Substitutions in a minibinder against a Rieske domain-containing protein

The target was a Rieske domain-containing protein from the Terrabacteria group.

Target sequence: MTRRVDVAGLDEVEPGTMKMVQVGGDNILLVNLHGEVRAFQGICSHEYFELDRGFLTGDTLTCALHLSRFDLETGDALDPPAEEPLVRYPVVVEDGRVVLELPEGPIPYNG

Starting binder sequence: SEREVRRVLRQLRNMKEILVEFAEEEKEEQGHVPDEDVDRRERATRDFFDLYRRENGGRADPAVERAYEEVLAALERFLQ

Computed backbone of the complex, before any changes:
Amino acid sequence: MTRRVDVAGLDEVEPGTMKMVQVGGDNILLVNLHGEVRAFQGICSHEYFELDRGFLTGDTLTCALHLSRFDLETGDALDPPAEEPLVRYPVVVEDGRVVLELPEGPIPYNG
Amino acid sequence: SEREVRRVLRQLRNMKEILVEFAEEEKEEQGHVPDEDVDRRERATRDFFDLYRRENGGRADPAVERAYEEVLAALERFLQ
């Protein structure tokens, strides 16, 4: 079963940028790739580190701690030290709002 | 454009802060930064700049190139 959570205005996440949001104490990273907003776990799958402190290069996110890279089309880890993908959460944009579709209960993440 | 240049410069400043400051913290805690870690940080910086150039018709704004070179220079101080 899923629940819908309004987490940000679309105007808060401009193309080519990212924004960390909190859902019940869990970090979720919003990324706007070419006008499409996607949501991923906000913590690196390798070690505990906030991914909004990293940087974007095209469609790739680099975690700042050990420079793990992730493909933001899929969440896949591209090179060591990260081996597990970032969990991606469904996003719906409605009336200029970014809405996440999350499971009831604990939000899944890797790492 | 001037907006694009400002955006890229902000990205490079953020990268410098991240790549250099964490290396400085590692050096304070462990006494040095392994050359492999420095090389990895330099590769990340070069990959970013290479992508910027490819998307900018093979060219680089002089301010962007200077910022890129400053990141590399800061990282090279950790070698050996």
């Amino acid at each position: 079963m899923t629940r819908r959570v309004d987490v940000a205005g679309l105007d808060e996440v401009e193309p080519g940028t990212m924004k960390m949001v909190q859902v019940g104490g869990d970090n979720i990273l919003l990324v706007n790739l070419h006008g499409e907003v996607r949501a991923f776990q906000g913590i690196c799958s390798h070690e505990y580190f906030e991914l909004d402190r990293g940087f974007l290069t095209g469609d790739t996110l680099t975690c700042a701690l050990h420079l793990s890279r992730f493909d933001l089309e899929t969440g896949d880890a591209l090179d060591p030290p990260a081996e597990e993908p970032l969990v991606r959460y469904p996003v719906v944009v409605e009336d200029g709002r970014v809405v996440l579709e999350l499971p009831e209960g604990p939000i899944p993440y890797n790492g | 454009s001037e907006r694009e240049v400002r955006r890229v410069l902000r990205q490079l400043r953020n990268m410098k802060e991240i790549l250099v400051e964490f290396a400085e913290e590692e050096k304070e805690e462990q006494g040095h930064v392994p050359d492999e870690d420095v090389d990895r940080r330099e590769r990340a910086t070069r990959d970013f700049f290479d992508l910027y150039r490819r998307e900018n018709g093979g060219r680089a704004d002089p301010a962007v190139e200077r910022a890129y070179e400053e990141v590399l220079a800061a990282l090279e101080r950790f070698l050996q």

All structures and all changes in binding described here came from computation, and none was measured.

1. Q11T ranked about level with the starting design, which remained the current lead. On the binder's first helix, Q11 had formed a hydrogen bond to the backbone of target L56, in a strand. The shorter threonine lost this bond and rested against target F55 instead, so one interaction may have offset the other.

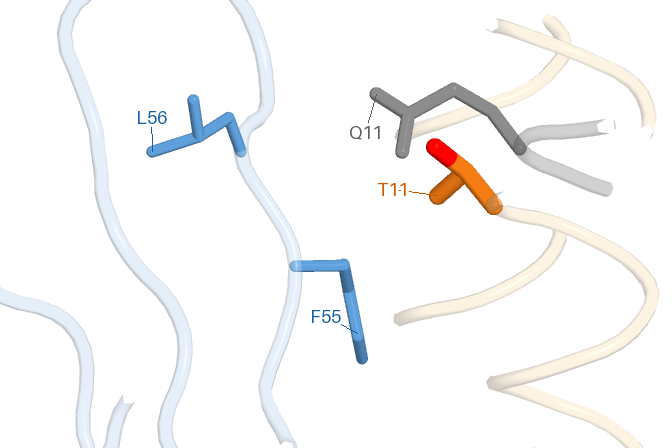
Q11T beside target F55 and L56, with the old side chain in gray, the new one in orange and target residues in blue. Only one of the repeated predictions is pictured each time, with dashes for its possible hydrogen bonds; some don't hold up in repeat predictions, and the text doesn't count them.

2. A44V ranked lower than the current lead. A44, on the second helix, had only grazed target F55, and the mutant could not be placed reliably on the target. The branched valine may have needed more room than this position offered.

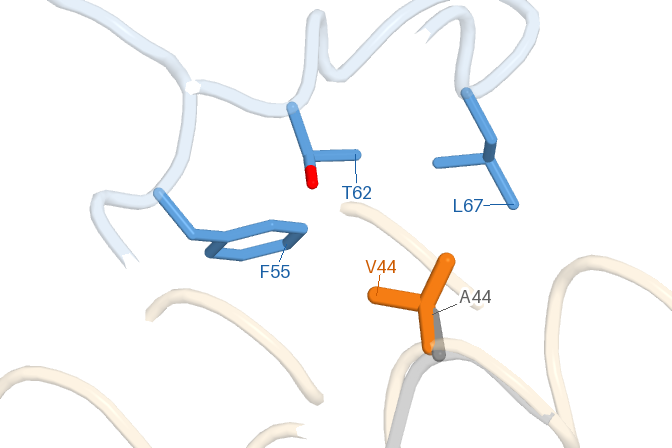
A44V, shown with target F55, T62 and L67.

3. F22L was predicted to bind far more tightly and became the current lead. On the first helix, leucine kept the phenylalanine's contacts with target loop residues F49 and A64 and also reached L65. Elsewhere, binder E21 gained a salt bridge with target R53, and binder A44 settled against target L67. A smaller hydrophobic side chain probably let both helices sit better against the target.

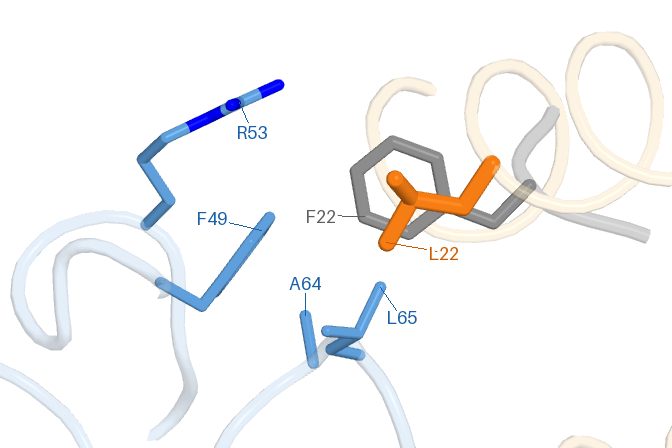
F22L with target F49, R53, A64 and L65.

4. M15A was far inferior to the current lead by the score. M15, on the first helix, had lain against the ring of target strand residue F55, and with alanine no dependable complex was modelled. A lone methyl group was presumably too short to maintain that hydrophobic contact.

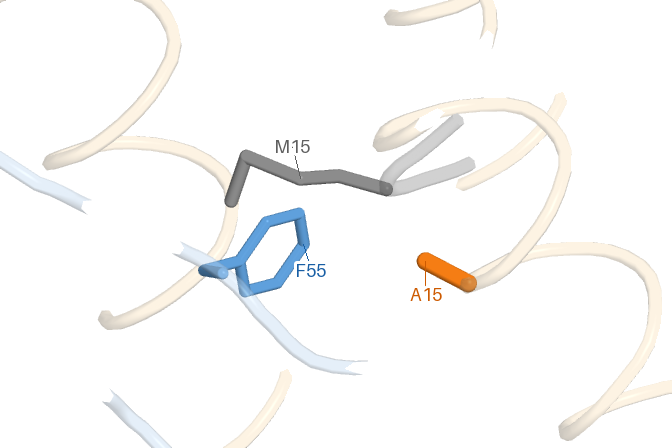
M15A next to target F55.

5. R41I ranked far lower. In the current lead, R41 on the second helix only brushed target L65 and L67, yet the mutant's position on the target was uncertain. Such light contacts did not explain so large a loss.

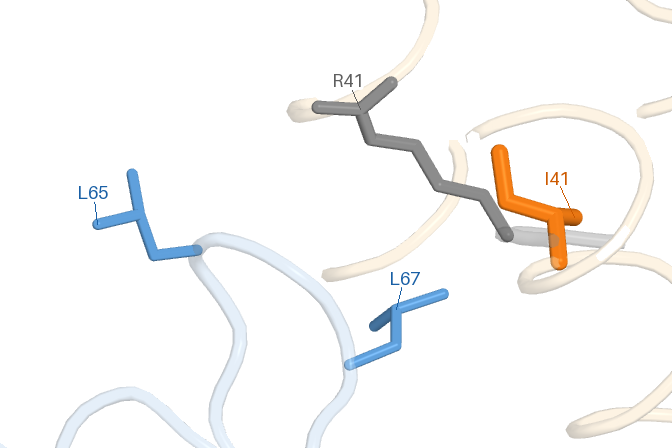
R41I alongside target L65 and L67.

6. With L22Y, predicted binding was far weaker. Leucine had fitted against target F49, A64 and L65, whereas tyrosine gave no trustworthy binding arrangement. Since phenylalanine had also ranked well below leucine, these loops seemed to suit a compact aliphatic side chain better than an aromatic ring.

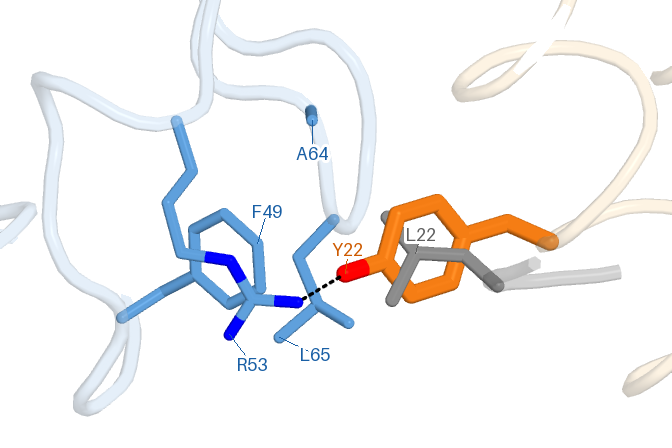
L22Y with target F49, R53, A64 and L65.

7. M15W ranked lower than the current lead. Where methionine had contacted target F55, tryptophan spread across G54, F55, A64 and L67, and binder R7 gained contacts with target G16 and T17. However, binder I18 lost target A64, and binder A44 lost target L67. The bulky indole may have made its extra contacts at the expense of neighbouring packing.

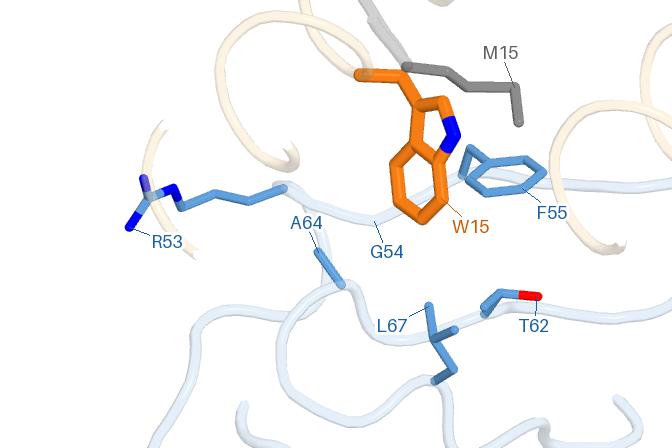
M15W among target R53, G54, F55, T62, A64 and L67.

8. The double mutant L19F/L51H was far superior by the score and became the current lead, with F22L retained. On the first helix, L19 had contacted target F55, while F19 spanned F55 and L67, a hydrophobic pair well suited to a broad ring. On the second helix, H51 lay against target T57, as leucine had. This mutant alone could not divide the credit between its substitutions.

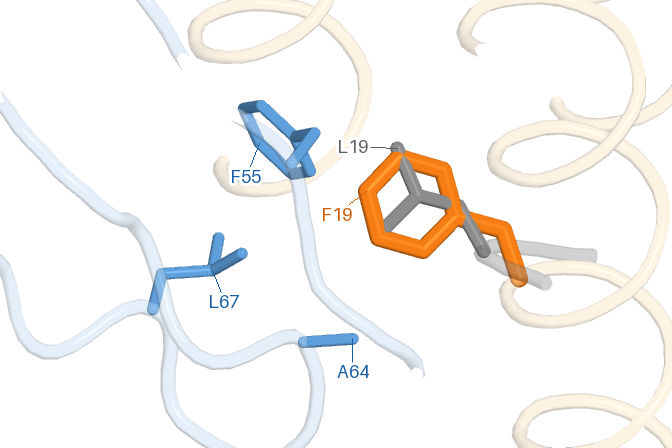
L19F, shown with target F55, A64 and L67.

9. The reversion F19L, with H51 left in place, ranked far lower. Leucine held no lasting contact where the ring had met target F55 and L67, and binder L22 lost target L65. This comparison isolated F19 as important to the current lead, probably because it bridged a target strand and a nearby loop.

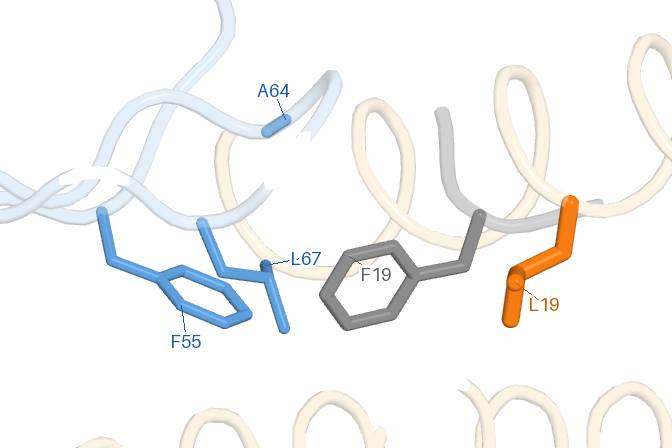
F19L beside target F55, A64 and L67.

10. H51R was predicted to bind far more weakly than the current lead. Both histidine and arginine rested against target strand residue T57, so the contacts left the loss unexplained. Arginine's length or positive charge may have been a poor match for this spot.

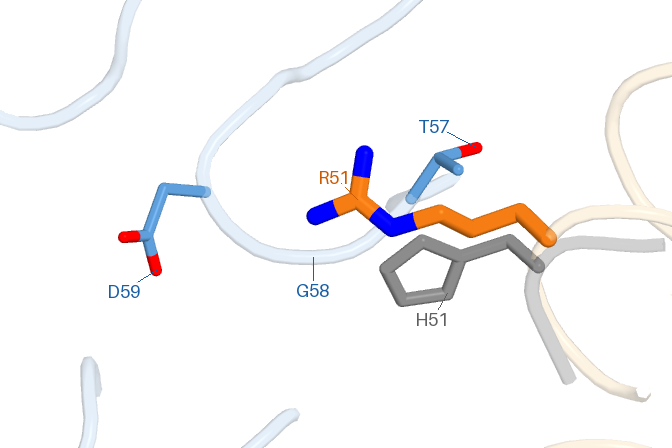
H51R with target T57, G58 and D59.

11. R7K left the ranking essentially unchanged and was not carried forward. R7, early in the first helix, had lain along target strand residues G16 and T17. Lysine kept T17 and formed a hydrogen bond to the backbone of target P15, suggesting that either flexible, positively charged side chain could serve.

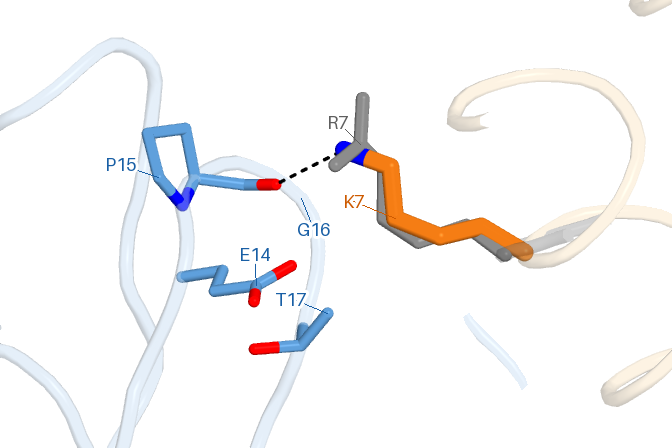
R7K near target E14, P15, G16 and T17.

12. By the score, R7Y was far inferior. Tyrosine kept arginine's contact with target T17, lost G16 and hydrogen-bonded to the backbone of target M18. Binder R3 gained a salt bridge with target E14, and binder Q11 and F48 met target F55, but binder F19 lost its hold on that ring. The new contacts may have come with a shift that disturbed more valuable packing.

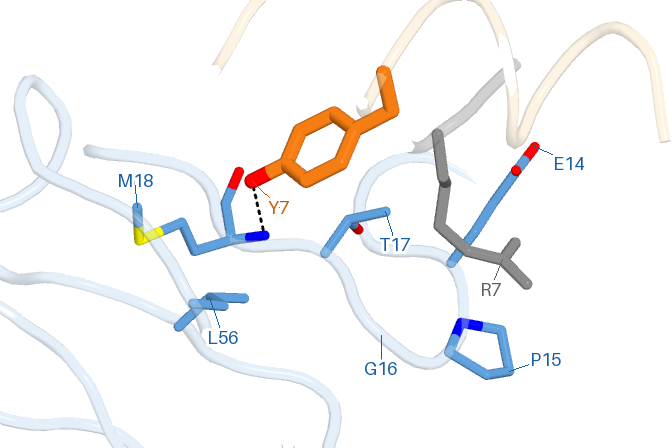
R7Y with target E14, P15, G16, T17, M18 and L56.

13. E21H ranked lower than the current lead. The glutamate, on the first helix, had formed a salt bridge with R53 in a target helix. Histidine, usually uncharged at neutral pH, scarcely reached that arginine, and binder I18 also lost target F49. Removal of the charge pair was the likely cause.

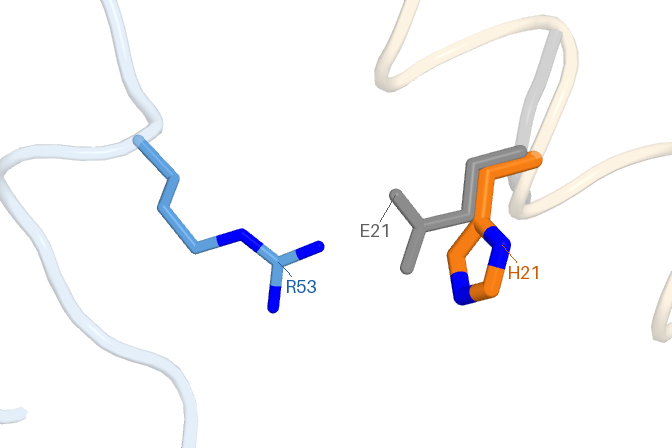
E21H next to target R53.

14. R40H was comparable by the score, and the current lead stayed in place. On the second helix, histidine made fuller contact with target L67, which arginine had only skimmed. Binder F48 gained target F55 while binder I18 lost target F49, so the gains and losses may have cancelled.

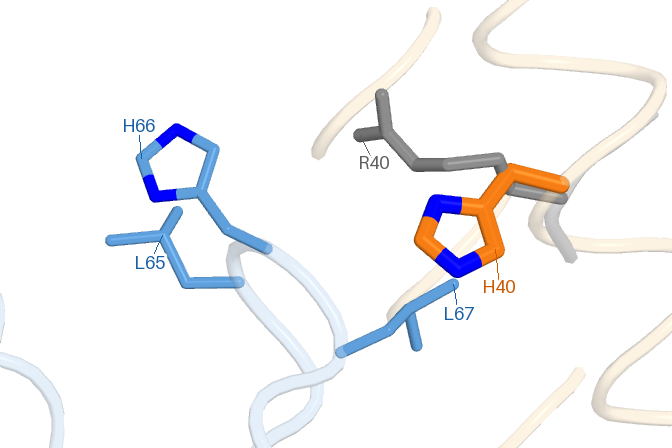
R40H alongside target L65, H66 and L67.

15. For I18D, the prediction was much weaker binding. Isoleucine, on the first helix, had sat against target F49 and A64, and aspartate exchanged those contacts for a salt bridge with target R53. The new charge pair apparently could not repay the lost packing and the cost of putting a carboxylate beside a nonpolar surface.

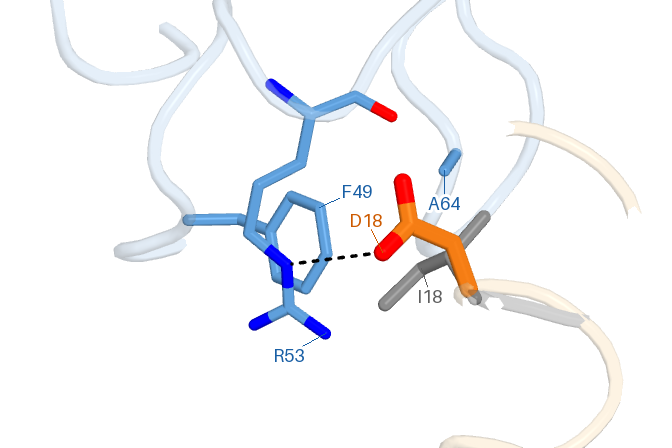
I18D with target F49, R53 and A64.

16. I18V ranked higher and became the current lead. Isoleucine had pressed against target F49 and A64, whereas valine made only slight contact with them and with R53. Meanwhile, binder N14 gained hydrogen bonds to the backbone of target R53 and G54, and binder F19 reached target A64. Trimming the side chain while keeping it nonpolar may have let its neighbours approach more closely.

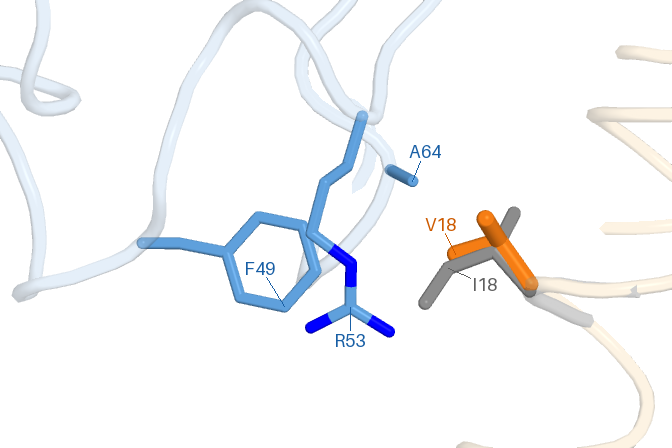
I18V with target F49, R53 and A64.

17. V18L/F19V ranked far lower than the current lead. L18 restored fuller contact with target F49 and A64, but V19 kept none of the ring's contacts with target F55, A64 and L67. Binder N14 lost its hydrogen bonds to the target backbone and binder Q11 its packing against target L56, although binder R41 bonded to the backbone of target A64 and L65 and met L67. Losing F19 probably contributed, given the F19L result, but the effect of V18L was not isolated.

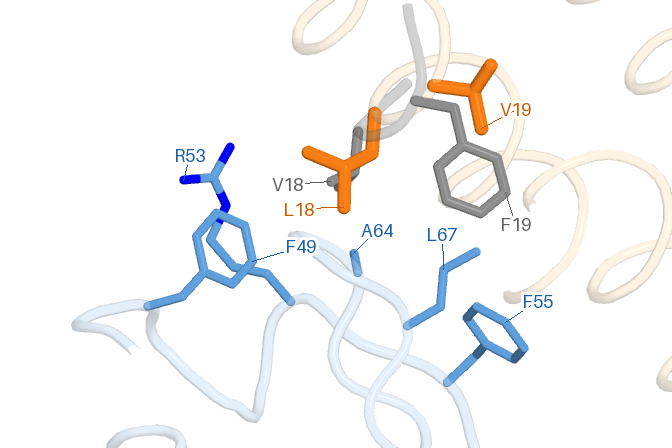
V18L/F19V among target F49, R53, F55, A64 and L67.

18. R7K, now made in the design carrying V18, ranked about the same and was not kept. Arginine and lysine both hydrogen-bonded to the backbone of target P15 and lay against T17. Only arginine also contacted target G16, a difference that again seemed to matter little.

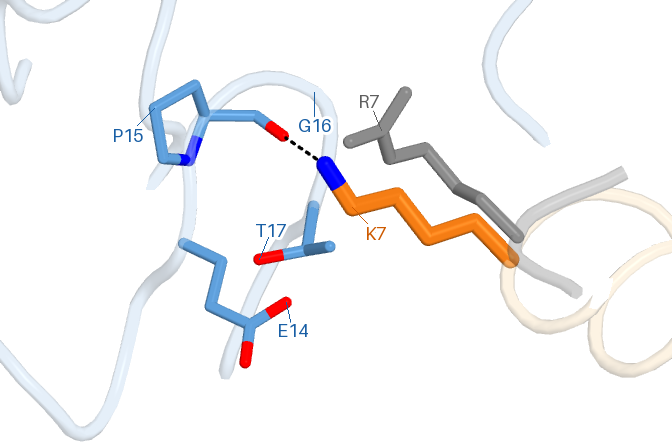
R7K beside target E14, P15, G16 and T17.

The best design overall was mutant 16, which carried I18V/L19F/F22L/L51H relative to the start. It ranked far higher than the starting design, and its interface was predicted with confidence.

Final binder sequence: SEREVRRVLRQLRNMKEVFVELAEEEKEEQGHVPDEDVDRRERATRDFFDHYRRENGGRADPAVERAYEEVLAALERFLQ

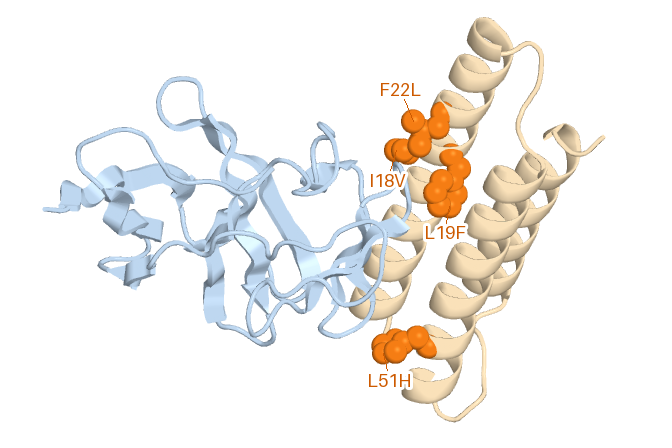
The whole final complex, with the target in pale blue, the binder in pale orange and the side chains that differ from the start as orange spheres.

The predictions favored a binder whose first helix covered the hydrophobic surface formed by target F49, F55, A64, L65 and L67 with side chains of matched size. Binder position 19 did best with phenylalanine, spanning target F55, A64 and L67. Position 15 preferred methionine against target F55, position 22 leucine against target F49 and L65, and position 18 a small, nonpolar valine. The second helix added A44 against target L67, F48 against target F55 and H51 against target T57, although F48 was never varied and the benefit of H51 over leucine was not isolated.

Around this core, the predictions favored an acidic residue at binder position 21 to pair with target R53, and either arginine or lysine at position 7. Binder Q11 and N14 supplied hydrogen bonds to the target backbone, though threonine served about equally at position 11 in the starting design. The binder changes to avoid, by these predictions, were aromatic rings at 7 or 22, alanine or tryptophan at 15, aspartate at 18, smaller aliphatic residues at 19, histidine at 21, isoleucine at 41, valine at 44 and arginine at 51.